Designing a minibinder for a bacterial NUDIX domain-containing protein

This site poses a problem of mixed chemistry. Its strands and loops set greasy side chains beside charged and polar ones, so a binder must cover nonpolar surface without stranding groups that need water or a partner. All structures here are computed, and so is every verdict on whether binding rises, falls or holds steady.

Target sequence: MPMSDYMRDLRAKLGTTVVEIPTVSVLTFDDQRRVLLVRHAEGNDWTTPGGMIEPYETPSNAAVREMWEETGLHVALTHIVGVFGGDLCASTYSNGDKVSWVSTVFAADILGGTLKPDGEETLAVRYFDRTELDAVRCKPHVRLFLDAGYSRQPRAHFQQTTWAPPSLHTSNIQ

Starting binder: SEEEERLEERFQEARRRVRRLAARGGADPEKLSELARLYTRVMEGELTDELLDEIFAVIDALA

The starting binder gathers Val18, Ala22, Leu32, Leu35 and Tyr39 around the target's Leu111. Its Arg15 and Arg19 form salt bridges with target Asp109 and Asp31, respectively. Each variant is compared with the current lead, initially this design, and every mutation is in the binder.

Imagine a variant that differs only by Pro29 to Asp. How would its affinity compare?

Prediction: Much higher. Pro29, in the second helix, has no lasting contact with the target, whereas Asp29 hydrogen-bonds to target His74. Giving that imidazole a carboxylate partner probably explains the gain. This variant becomes the current lead.

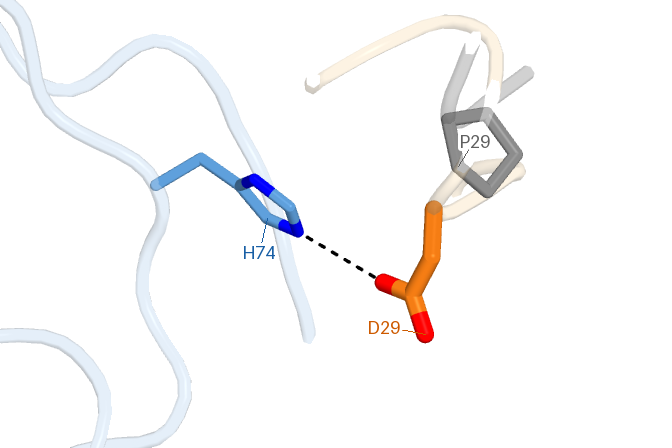
Pro29 to Asp beside target His74, with the old side chain gray, the new one orange and target residues blue. Each close-up shows one of several predicted models, with close polar atoms joined by dashes; the text goes by what most predictions agree on, which may be fewer bonds.

Is combining Arg19 to Trp, Leu32 to Ile, Leu35 to Met and Tyr39 to Arg likely to harm binding?

Prediction: Yes, severely. The original residues provide the salt bridge to target Asp31, much of the packing around Leu111 and a hydrogen bond to Asp109. The variant cannot be placed reliably on the target, and no single mutation can be blamed.

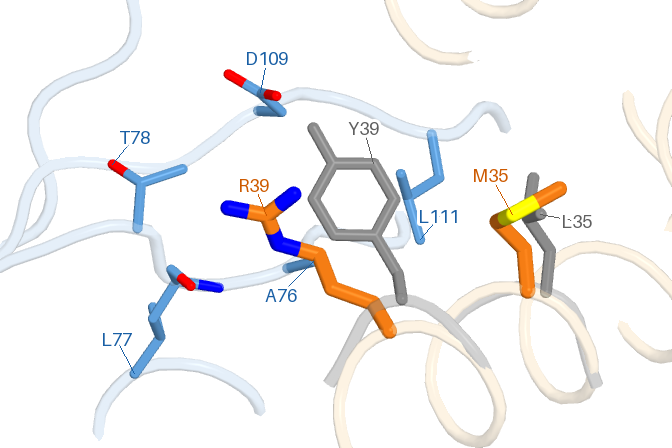
Tyr39 to Arg and Leu35 to Met, overlaid on the earlier design's pose, with target Ala76, Leu77, Thr78, Asp109 and Leu111.

Suppose Thr40 to Glu is swapped in. Would that be an upgrade?

Prediction: No, a large downgrade. Thr40, in the second helix, makes no regular target contact. Glu40 only grazes target Leu77, and the bond from binder Asp29 to His74 disappears. A charge beside a nonpolar residue may unsettle the fit.

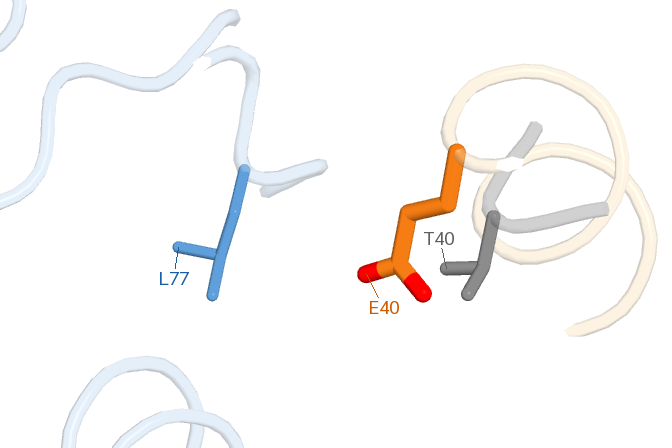
Thr40 to Glu near target Leu77.

How would Tyr39 to Phe change the binder's engagement with the target?

Prediction: It weakens engagement. The ring, on the second helix, still rests against target Ala76 and Leu111, but without the hydroxyl it loses its hydrogen bond and packing with Asp109. That polar link appears valuable in this design, so Tyr39 stays.

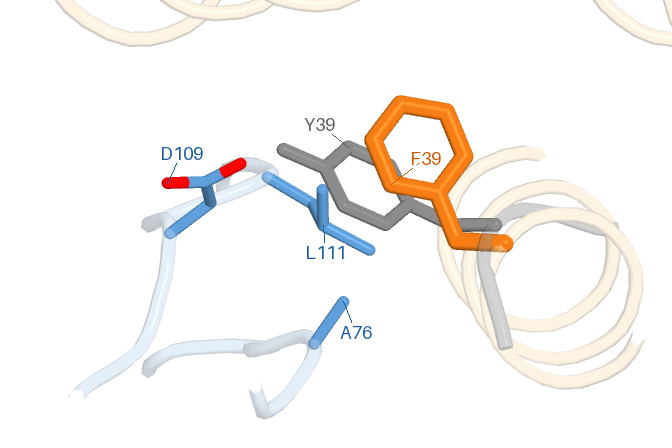
Tyr39 to Phe with target Ala76, Asp109 and Leu111.

If the only difference from the current lead is Met43 to Tyr, how does affinity compare?

Prediction: It is higher. Met43, a turn beyond Tyr39, lies against target Thr78. Tyr43 keeps that contact, reaches Asp109 and hydrogen-bonds to it, while Tyr39 gives up its own bond there. Binder Arg19 also loses packing on Asp31, and Ala22 on Ile110. A ring that both packs and donates a hydrogen bond seems to outweigh these losses. Tyr43 joins Asp29 in the current lead.

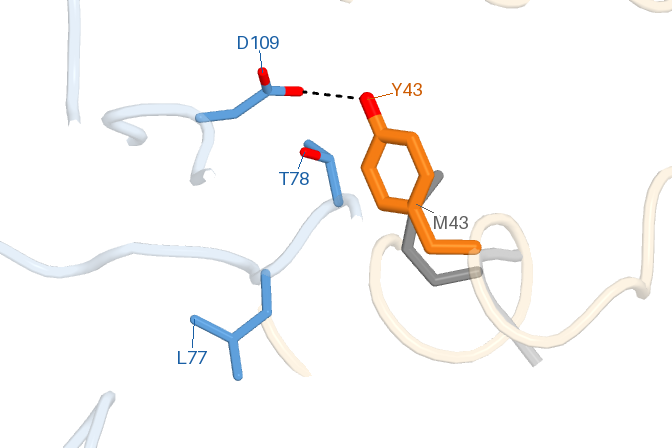
Met43 to Tyr with target Leu77, Thr78 and Asp109.

Is Glu9 to Ala likely to hurt binding?

Prediction: No, it is likely neutral. Neither residue at this first-helix position keeps any contact with the target, so the interface has little to lose. Glu9 stays.

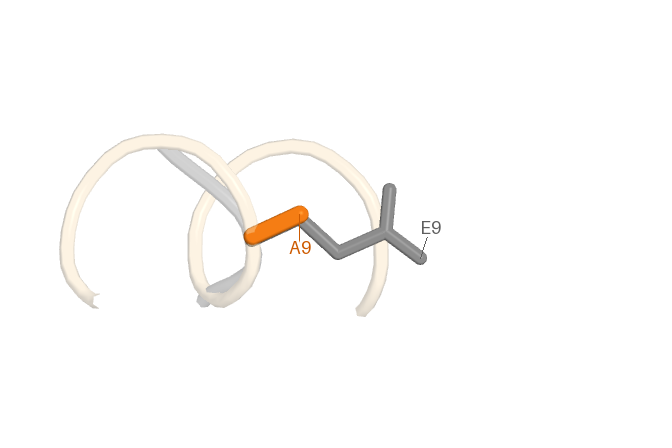
Glu9 to Ala, with no target residue near enough to draw.

Would swapping Ser33 to Thr be an upgrade?

Prediction: No, more of a wash. Both small hydroxyl side chains merely brush target His74 from the second helix, and the added methyl finds no new partner. The current lead is unchanged.

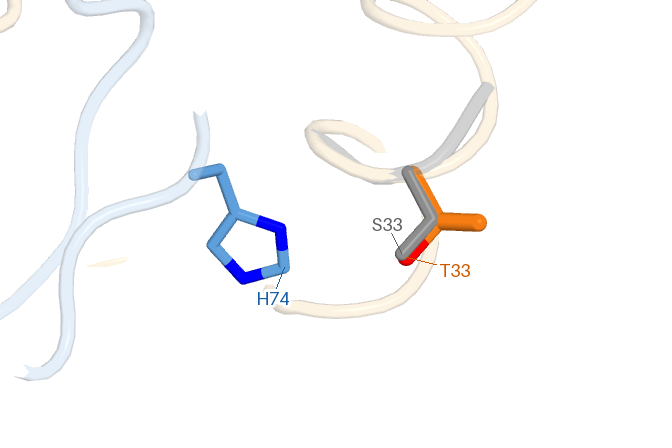
Ser33 to Thr beside target His74.

How would Arg19 to Lys, Gly25 to Ile, Leu32 to Phe and Leu35 to Ile together change engagement?

Prediction: They weaken it greatly. In the current lead, Arg19 pairs with target Asp31, Gly25 skims Gly113 from the loop, and both leucines meet Leu111. The variant has no dependable bound arrangement. Reshaping the nonpolar cluster may be responsible, but the mutations' effects cannot be separated.

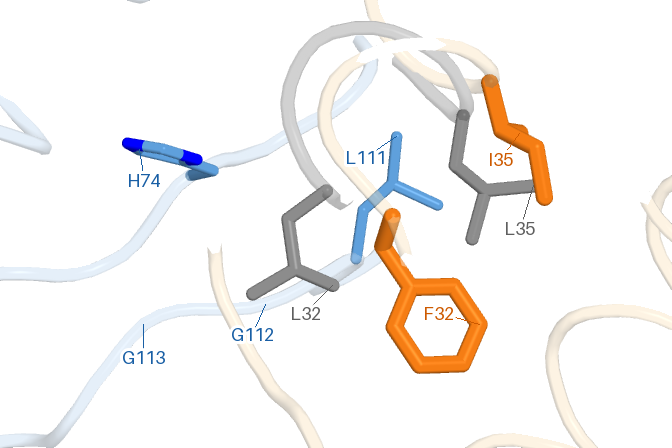
Leu32 to Phe and Leu35 to Ile with target His74, Leu111, Gly112 and Gly113.

Imagine Tyr39 to Phe with Tyr43 now present. How would affinity compare?

Prediction: Roughly unchanged. Phe39 keeps target Ala76 and Leu111 and lets go of Asp109. Elsewhere, binder Arg19 gains packing on Asp31 and Tyr43 on Ala76, while Asp29 loses packing on His74 and Leu32 on Leu111. The hydroxyl is probably dispensable now because Tyr43 supplies the bond to Asp109. The current lead keeps Tyr39.

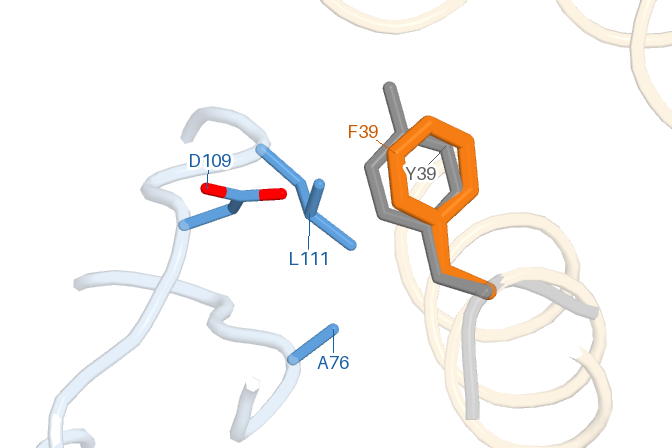
Tyr39 to Phe near target Ala76, Asp109 and Leu111.

Is Tyr43 to Glu likely to be harmful?

Prediction: Yes, very. Tyr43 packs against target Thr78 and Asp109 and hydrogen-bonds to the latter; with Glu43, no trustworthy complex emerges. Replacing a donor with a negative charge next to an aspartate plausibly turns attraction into repulsion.

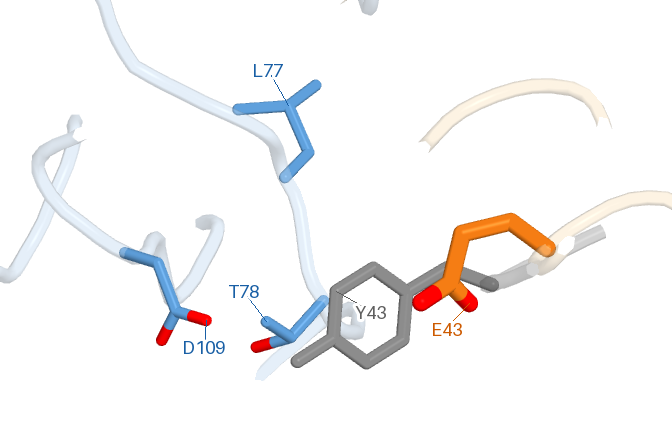
Tyr43 to Glu with target Leu77, Thr78 and Asp109.

Suppose someone tries Leu32 to Ala. Is that an upgrade?

Prediction: No, a steep downgrade. From the second helix, Leu32 spans target His74, Leu111 and Gly112, and alanine reaches only His74 and Leu111. Binder Ala22 regains Ile110, but Asp29 loses its hold on His74 and Tyr43 its bond to Asp109. Leucine's bulk seems to seat the whole helix.

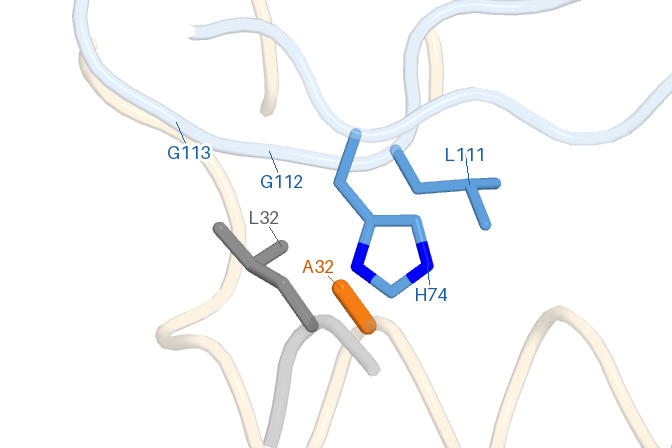
Leu32 to Ala with target His74, Leu111, Gly112 and Gly113.

What would Ser33 to Tyr do to engagement?

Prediction: It weakens it. Tyrosine, like serine, makes only glancing contact with target His74, so the contacts do not explain the loss. Since threonine is tolerated, size may be the difficulty.

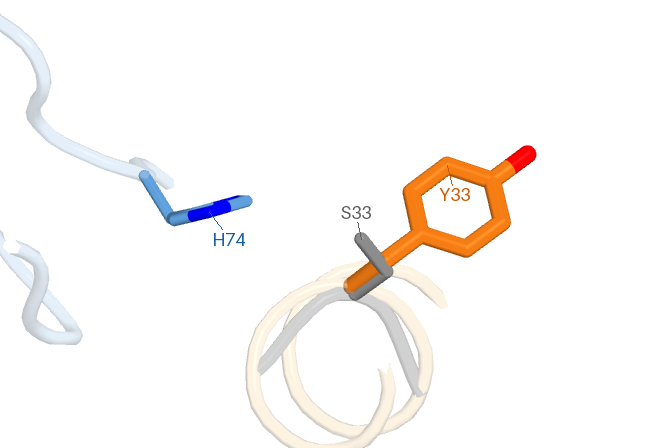
Ser33 to Tyr beside target His74.

Picture a variant differing only by Ala36 to Met. How would its affinity compare?

Prediction: Much lower. Ala36, in the second helix, sits lightly against target Val75, Ala76 and Leu111. Met36 presses more fully on Ala76 and Leu111, which looks helpful, but a long side chain may crowd a spot where the helix needs to lie close.

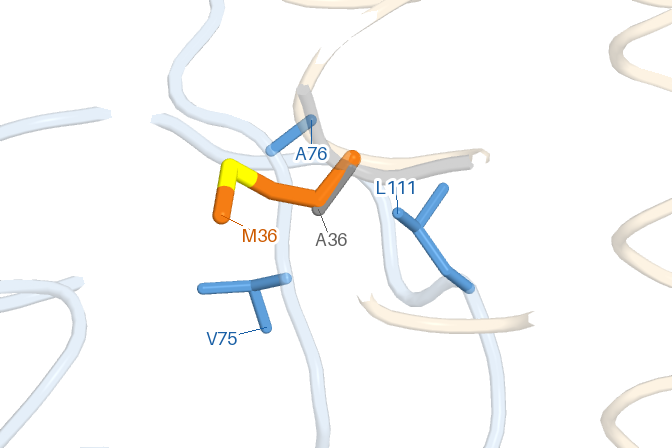
Ala36 to Met with target Val75, Ala76 and Leu111.

Is Arg19 to Phe likely to damage binding?

Prediction: Yes. On the first helix, Phe19 lies against target Asp30 and Asp31 but cannot form arginine's salt bridge to Asp31, and binder Leu32 loses its packing on Leu111. A nonpolar ring is presumably a poor partner for this acidic loop.

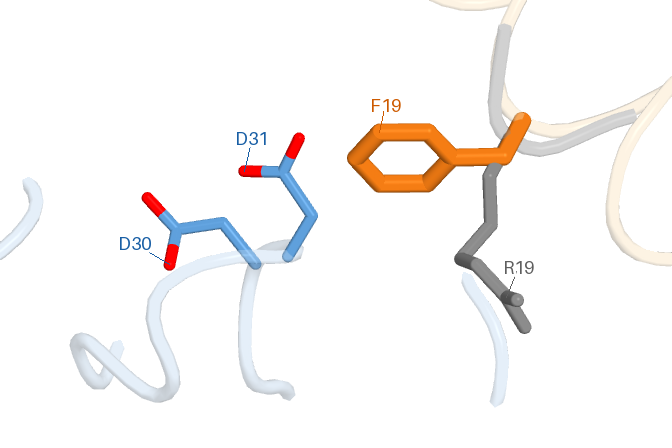
Arg19 to Phe with target Asp30 and Asp31.

Would exchanging Asp29 to Glu count as an upgrade?

Prediction: No, about even. Glu29 preserves both the hydrogen bond and the packing with target His74, although binder Leu32 slips off Leu111. The carboxylate appears to matter more than its reach. Asp29 stays.

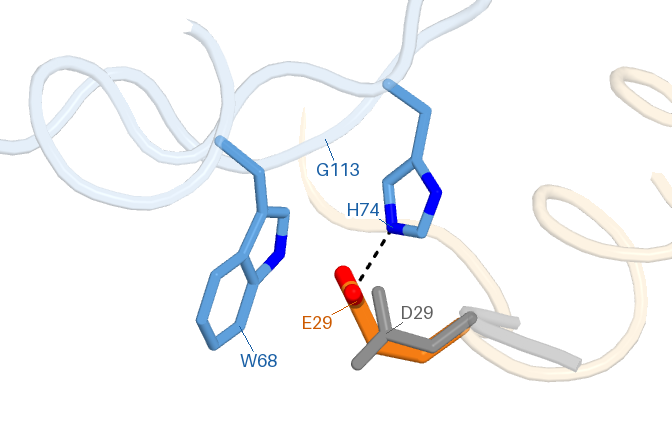
Asp29 to Glu with target Trp68, His74 and Gly113.

How would Arg20 to Lys, Gly26 to Ala, Ser33 to Thr and Tyr39 to Phe together change engagement?

Prediction: They strengthen it. Neither residue at position 20 holds a target contact. In the loop, Ala26 keeps glycine's backbone hydrogen bond with target Gly113. Thr33 still brushes His74, and Phe39 retains Ala76 and Leu111 while releasing Asp109. The contacts offer no clear reason for the gain. Thr33 and Phe39 are each neutral alone in this background, and the other mutations are untested singly, so credit goes to the set. All are carried forward.

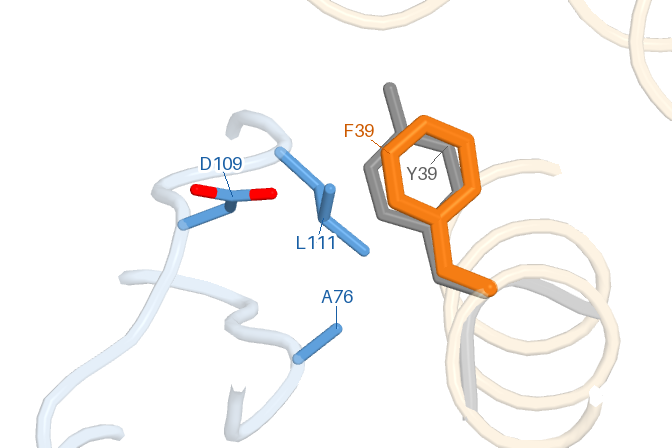
Tyr39 to Phe alongside target Ala76, Asp109 and Leu111.

This variant is the best overall, with a confidently modelled interface and far better predicted binding than the start. It carries Lys20, Ala26, Asp29, Thr33, Phe39 and Tyr43.

Final binder: SEEEERLEERFQEARRRVRKLAARGAADDEKLTELARLFTRVYEGELTDELLDEIFAVIDALA

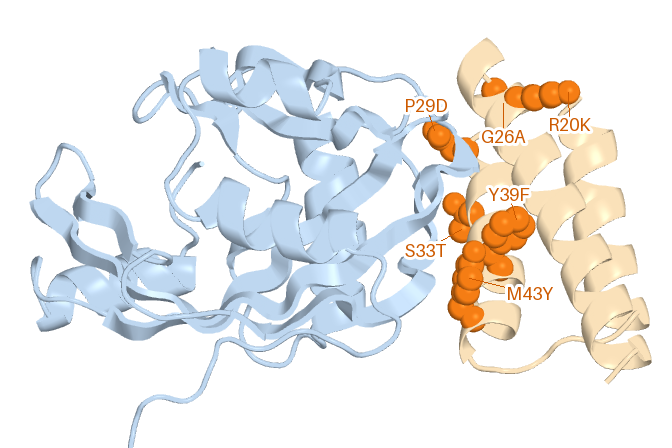
The whole final complex, with the target pale blue, the binder pale orange and side chains that differ from the start as orange spheres.

The predictions favor a nonpolar center ringed by matched polar partners. Binder Val18, Leu32, Leu35 and an aromatic ring at 39 cover target Leu111 and its neighbors, with leucine much preferred to alanine at 32. Around them, the favored design offers target His74 a carboxylate from position 29, Asp31 an arginine from 19, and Gly113 a backbone hydrogen bond from 26. Target Asp109 takes a salt bridge from Arg15 and a hydrogen bond from Tyr43, and phenylalanine at 39 is tolerated once Tyr43 is in place.

The predictions also favor small residues at binder positions 33 and 36. They argue against glutamate at 40 or 43, trading the charge at 19 for a ring, and rebuilding several central contacts at once.